Side-chain substitutions in a minibinder for a nucleoside-diphosphate kinase regulator

The target is the nucleoside-diphosphate kinase regulator from Chitinophagaceae.

Target sequence: MKNKAKTPAAVKKHLLLTSDDHELLLFYLKGGTEVKSFDRSNIAALQEELKRAQLVDKADFPRDVVKINSRVKVKMEGKKEAMEFTVVTPDKADIRERKISVLAPVGTALLGFRKGQQVQWEVPAGKKTFTILEVKNE

Starting binder sequence: SSELEREYREKYREMMDAYDELEEERRRRKKLGGEDEEEIDEDFLLDLMEVENKYYLQLMAIRAMIEAEKQ

This is the structural model for those sequences.
């Protein structure tokens, strides 16, 4: 088993996070947990995954698993062109710079998944499927 | 406070209205024809992300103020 390349990608049972990312996510989610009318399914699901997260030192974190600050190339199912984004904290989000918030539905959908996997982004009109083509971690 | 909670609900409604407007525009462009539908769908995806980005940050900020009042 190779530590980097053989780590099971984005199995929903165990979200892989660095300690820093885990603390950041808990901080942002603490502020939002009491609003029932705004409780979207992506946030509720993320909160449950954080309880079961597996913490990995940054030096050992898999290079093909999406985390905060990952640069991700994705392809929408049924489309020919890929799109590239960086997953960031909410305060750094800027679609003009292709930076998407990890707490927005599109960012939450990508977190913890790995190159080659399909993820679903839930929008009001239904679900959209991306295939992750590349992940770059610093 | 009830005022911050009202502000939160109003901002959430604005976000949902923005989503509805994007879907209506997408449908209108496709119904008219003459445009590349893949380009229409790509514009729509980026606009969805922009709405998410704009409103999610604002909603979280209001939520943080509500939580601060509880202390």

Every structure and binding outcome here comes from prediction, not measurement.

In the first step, the binder carries Tyr56→Gly, and its predicted interaction with the target is about the same. Tyr56, in the binder's second helix, rests against target Ala104 and Pro105, whereas glycine only grazes target Arg40. The ring therefore seems dispensable. The starting design remains the reference, the best design so far, on which each step builds and against which it is judged.

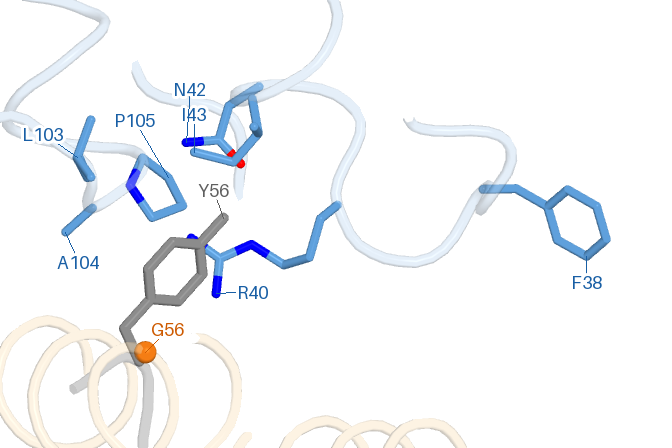
Tyr56→Gly, with the old side chain in gray, the new residue in orange, and target residues including Arg40, Ala104 and Pro105 in blue. Each close-up shows one of several predicted models, with close polar atoms joined by dashes; some don't hold up in repeat predictions, and the text doesn't count them.

Tyr56→Arg is predicted to be highly unfavorable and is dropped. The binder can no longer be placed reliably on the target. Since losing the ring is tolerated, the likely trouble is a long, charged side chain beside the target's nonpolar Ala104 and Pro105.

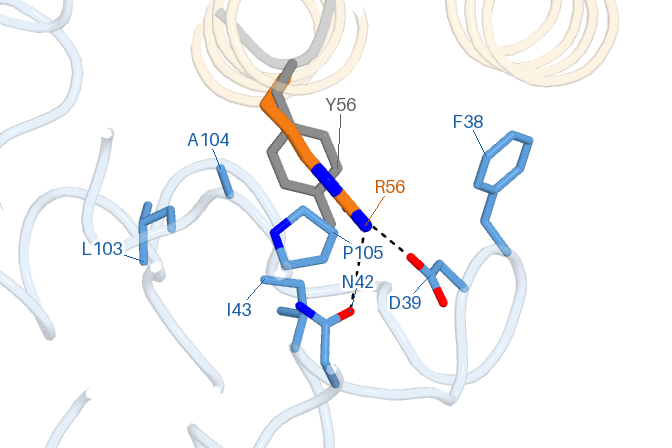
Tyr56→Arg with target Leu103, Ala104 and Pro105.

With Leu46→Ala + Leu59→Gly, both in the second helix, predicted affinity falls sharply. Leu46 lies against target Met83, Phe85 and Arg98, while Leu59 has no consistent partner. The variant has no dependable bound structure and is discarded. Alanine may leave a hydrophobic patch uncovered, or glycine may loosen the helix.

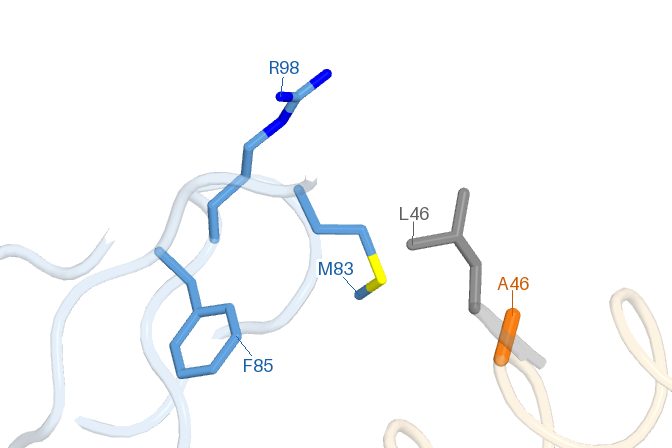
Leu46→Ala with target Met83, Phe85 and Arg98.

In the Tyr19→Phe + Glu52→Met variant, the modelled interaction is greatly weakened. Tyr19, in the first helix, touches target Pro124. Glu52, in the second, sits against target Pro105 and Trp121 and hydrogen-bonds to Trp121 and the Val106 backbone. Methionine cannot reproduce those bonds, a plausible cause, but the variant's placement is uncertain and Phe19 may contribute. Neither substitution is kept.

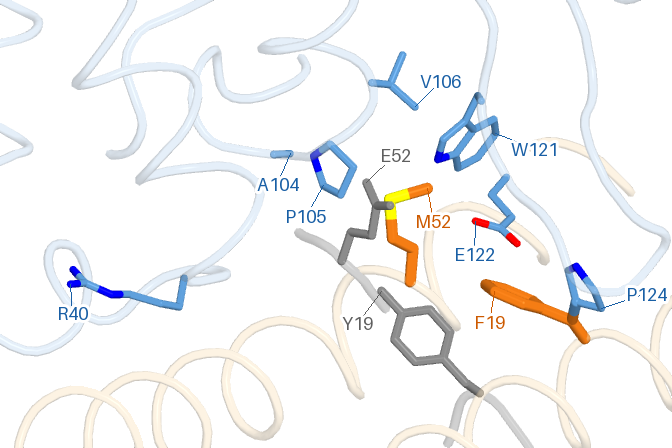
Tyr19→Phe + Glu52→Met with target Pro105, Val106, Trp121 and Pro124.

Ala64→Thr has essentially no predicted effect. Alanine, late in the second helix, makes no stable contact, while threonine reaches target Lys30. Touching this flexible residue apparently adds little, and the reference keeps alanine.

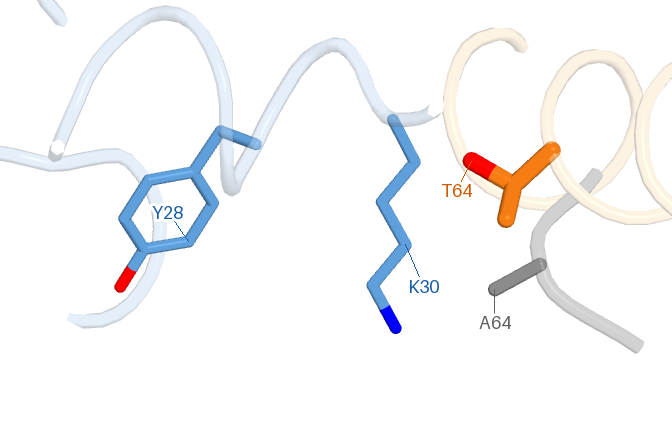
Ala64→Thr with target Tyr28 and Lys30.

When the binder takes Glu38→Lys + Leu59→Gln, its computed affinity drops steeply. Glu38, in the binder's loop, touches target Lys79 and hydrogen-bonds to the Lys80 backbone; Leu59 has no regular contact to lose. No clear binding mode emerges, and the pair is set aside. Repulsion between lysines is a reasonable explanation, although position 59 may matter too.

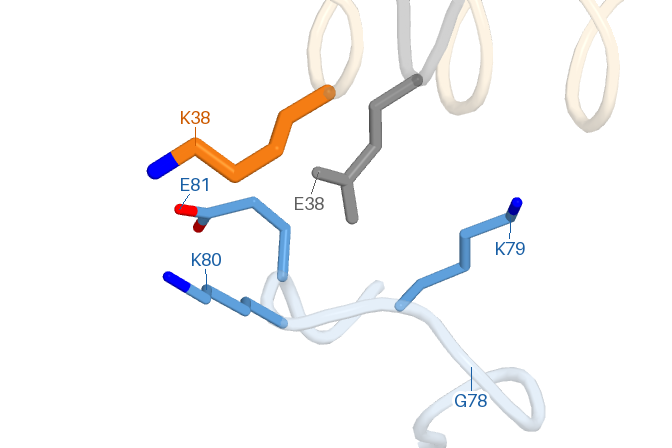
Glu38→Lys with target Lys79, Lys80 and Glu81.

In the Glu50→Tyr variant, the predicted interaction is weakened, so glutamate stays. This second-helix residue leans on target Ile95. An aromatic ring may be too bulky there, but the modelled complex is too uncertain to show it.

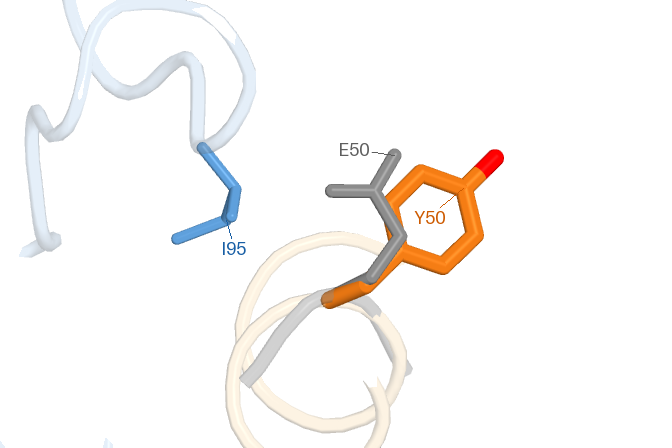
Glu50→Tyr with target Ile95.

Asn53→Tyr is computed to be strongly unfavorable and is not retained. One helical turn further on, Asn53 fits against Ala93 and Ile95 in a target loop. With tyrosine the binder finds no convincing position, suggesting that this site has little room for a ring.

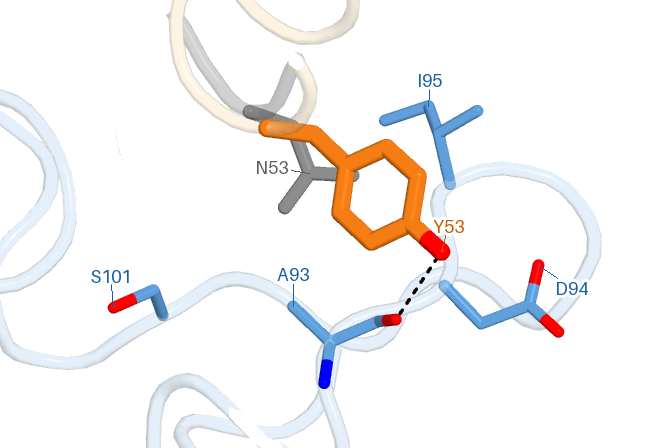
Asn53→Tyr with target Ala93, Ile95 and Ser101.

With Glu52→Arg, expected affinity falls a long way, and the reference is unchanged. Glutamate can accept hydrogen bonds from the target's Trp121 ring and Val106 backbone, whereas arginine is a longer, oppositely charged donor. Its contacts cannot be assigned, but this single substitution supports the inference that the site needs an acceptor.

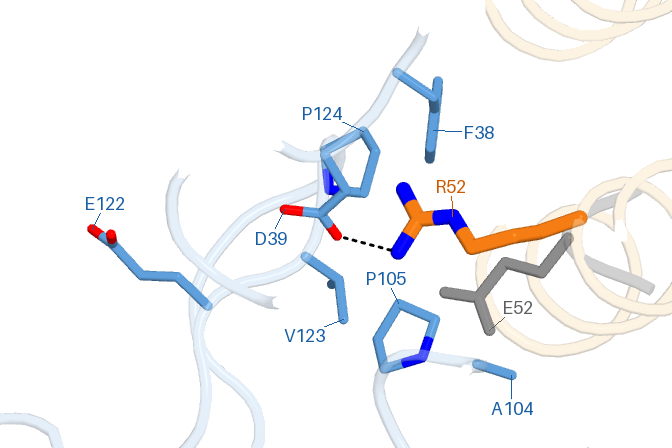
Glu52→Arg with target Ala104, Pro105 and Val123.

In the Lys70→Asn variant, the predicted interaction is strengthened. Lys70, at the end of the second helix, only brushes target Glu34, and asparagine has no persistent contact at this stage. Far away, binder Glu42 no longer sits near the like-charged target Glu81. The local contacts do not explain the gain. This variant becomes the reference.

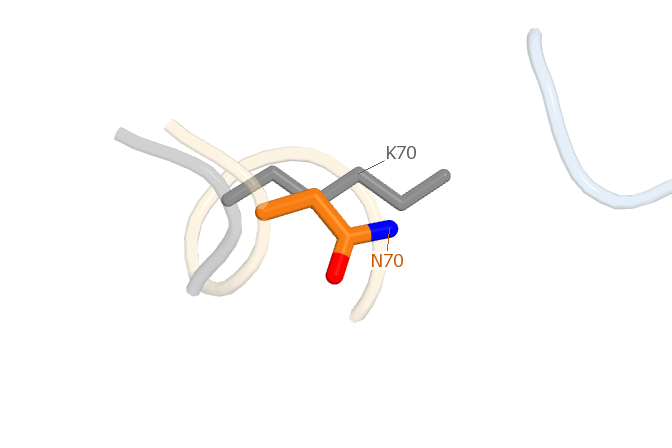
Lys70→Asn, with the old binder laid onto the new pose and no target residue near enough to draw.

Met49→Ile is favorable in the prediction and is carried forward. In the second helix, methionine contacts a hydrophobic cluster of target Phe85, Ile95, Val106 and Trp121. Isoleucine keeps these partners and adds Ile100. Binder Asn53 exchanges its contact with target Ile95 for hydrogen bonds to the backbone of Lys99 and Ser101. Binder Tyr19 also gains target Val123, while binder Arg63 loses target Val35. The compact, branched side chain may seat the helix more snugly.

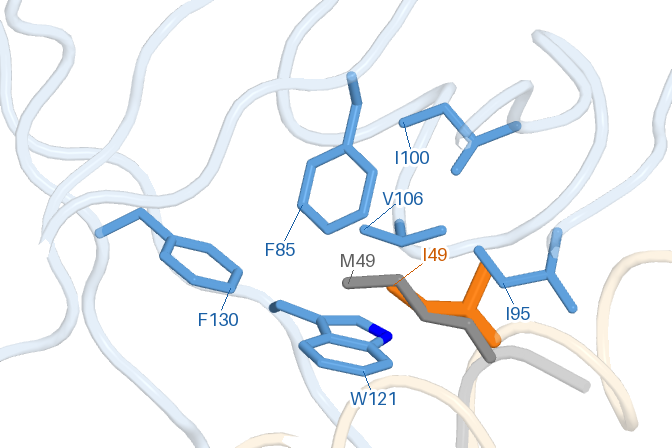
Met49→Ile with target Phe85, Ile95, Ile100, Val106 and Trp121.

Modified by Leu46→Ser + Leu57→Ala, the binder loses much of its predicted affinity. In the reference, Leu46 covers target Phe85, Ile95 and Arg98, and Leu57, along the same helix, meets target Pro90. The variant lacks a trustworthy bound arrangement and is rejected. Lost hydrophobic packing is the probable cause, although neither leucine is tested alone.

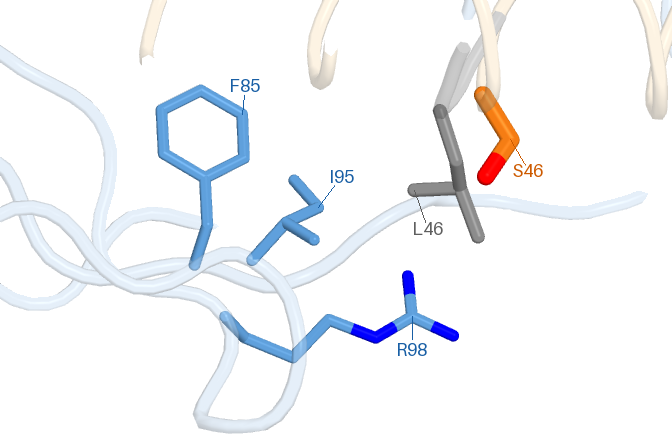
Leu46→Ser with target Phe85, Ile95 and Arg98.

In the Met60→Thr + Arg63→Leu variant, the computed interaction is strengthened. Both sites lie in the second helix. Threonine retains methionine's contacts with target Ile43 and Leu103. Arg63, which by now forms a salt bridge with target Asp39, gives way to a leucine against target Phe38 and Ile43. Hydrogen bonds also appear from binder Tyr8 to target Ser41 and from binder Tyr56 to the target's Asn42 backbone. Nonpolar packing may be worth more here than the salt bridge, but the credit belongs to the pair, and both enter the reference.

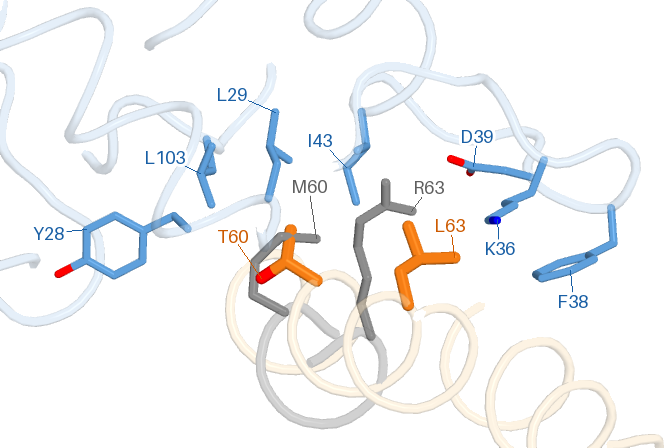
Met60→Thr + Arg63→Leu with target Phe38, Asp39, Ile43 and Leu103.

Glu52→Ile + Asn53→Ser is predicted to be very unfavorable and is abandoned. Isoleucine cannot make glutamate's hydrogen bonds to target Val106 and Trp121, and serine may be too short to reach the target backbone at Lys99 and Ser101. Either loss could explain why no well-defined complex is obtained.

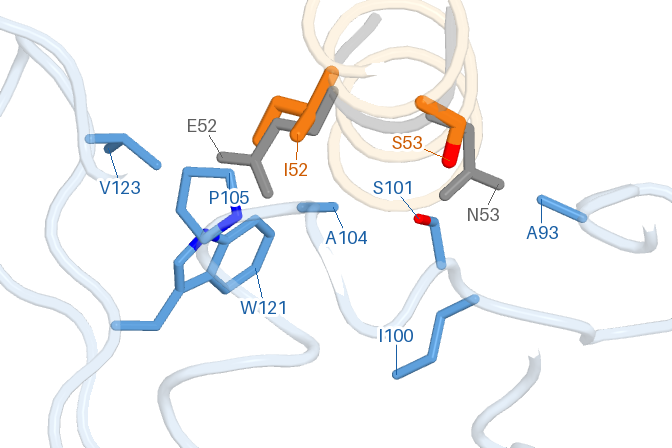
Glu52→Ile + Asn53→Ser, laid onto the earlier design's pose, with target Ala93, Ser101, Pro105 and Trp121.

With Ala64→Leu, modelled affinity falls. Alanine now touches target Lys30, and leucine adds Leu29. The binder's loop gains contacts at target Lys79 and Lys80, but its first helix loses contacts with target Ser41 and Val123. Because threonine is tolerated in an earlier reference, leucine's greater bulk may be what shifts the binder. Alanine stays.

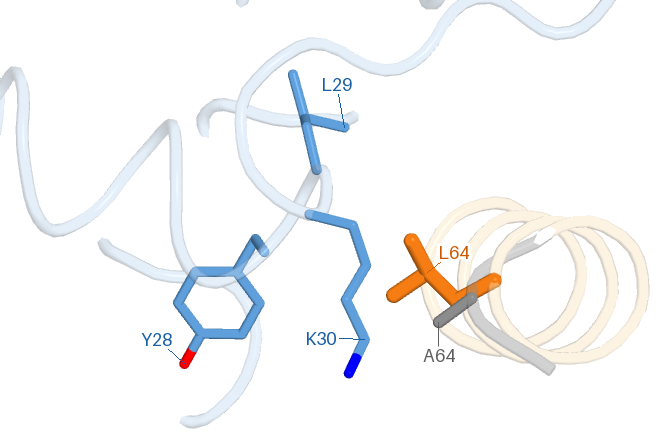
Ala64→Leu with target Tyr28, Leu29 and Lys30.

In the Tyr8→Asn variant, the predicted interaction is strengthened, giving a new reference. Tyr8, in the first helix, lies against target Phe38 and Asp39 and hydrogen-bonds to Asp39 and Ser41. Asparagine keeps only the Phe38 contact. Binder Tyr12 and Tyr56 also leave target Ser41, binder Glu5 moves from target Phe38 to Val35, and binder Leu59 gains target Phe38 and Ile43. The smaller residue may let this stretch of the target settle against the second helix, outweighing the lost bonds.

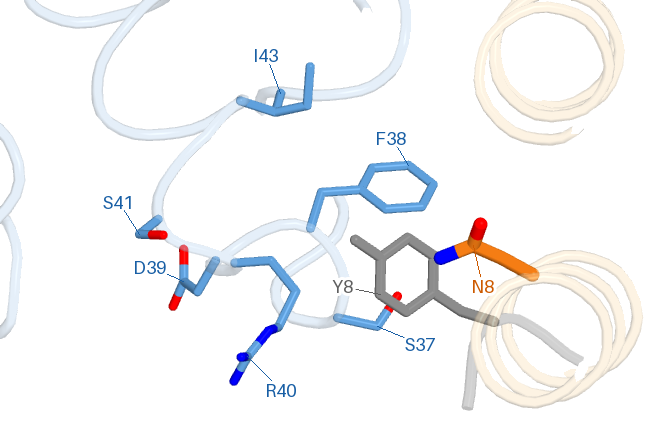
Tyr8→Asn with target Phe38, Asp39 and Ser41.

Leu63→Val is computed to be highly unfavorable and is not adopted. Leucine at this point spans target Leu29, Gly31, Gly32 and Phe38, whereas valine meets Gly31 and Val35. Binder Tyr12 gains target Phe38, but binder Leu59 and Thr60 lose target Ile43 and Pro90, respectively. Valine is probably too short to sustain the surrounding packing.

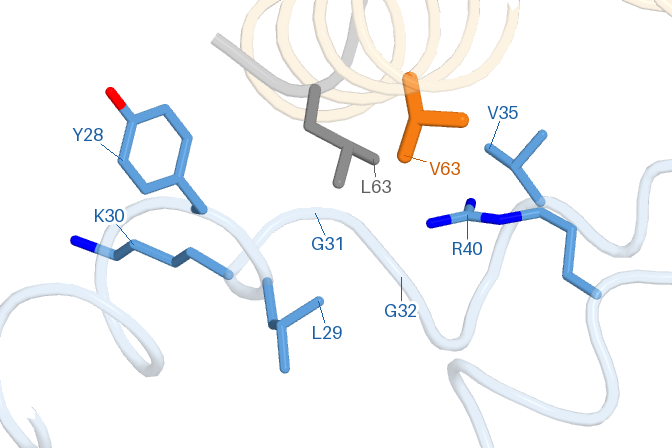
Leu63→Val with target Leu29, Gly31, Gly32 and Val35.

The best design overall carries Tyr8→Asn + Met49→Ile + Met60→Thr + Arg63→Leu + Lys70→Asn. It is predicted to bind far better than the starting design, and its interface is modelled with confidence.

Final binder sequence: SSELERENREKYREMMDAYDELEEERRRRKKLGGEDEEEIDEDFLLDLIEVENKYYLQLTAILAMIEAENQ

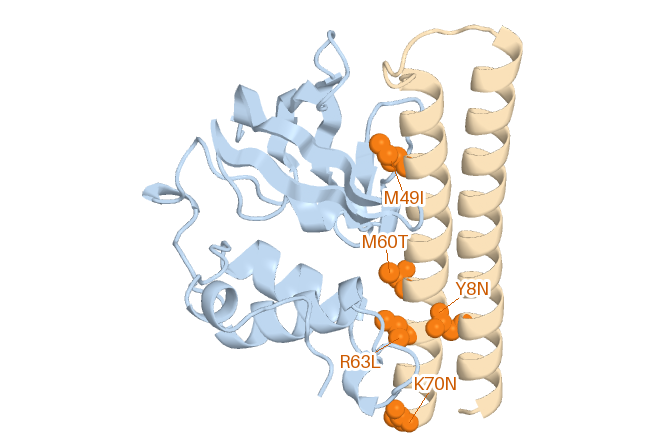
The final complex, with the target in pale blue, the binder in pale orange and the side chains that differ from the start as orange spheres.

The predictions favor a binder whose second helix carries most of the interface on a largely hydrophobic face. Branched Ile49 suits the target's cluster around Phe85, Ile100 and Trp121, and Leu63 has the reach to meet target Leu29 and Phe38. Leucines at binder positions 46, 57 and 59 and threonine at 60 appear worth keeping, though that evidence comes from paired substitutions. Within this face, the predictions favor polar side chains that satisfy the target's backbone: Glu52 for target Val106, along with the Trp121 ring, and Asn53 for target Lys99 and Ser101. At the edges they prefer asparagine at binder positions 8 and 70, the latter hydrogen-bonding to target Glu34 in the final model.

On the binder, the predictions disfavor arginine at 52 or 56, tyrosine at 50 or 53, the shorter valine at 63, the bulkier leucine at 64 and, less certainly, a positive charge at 38 facing the target's lysine loop.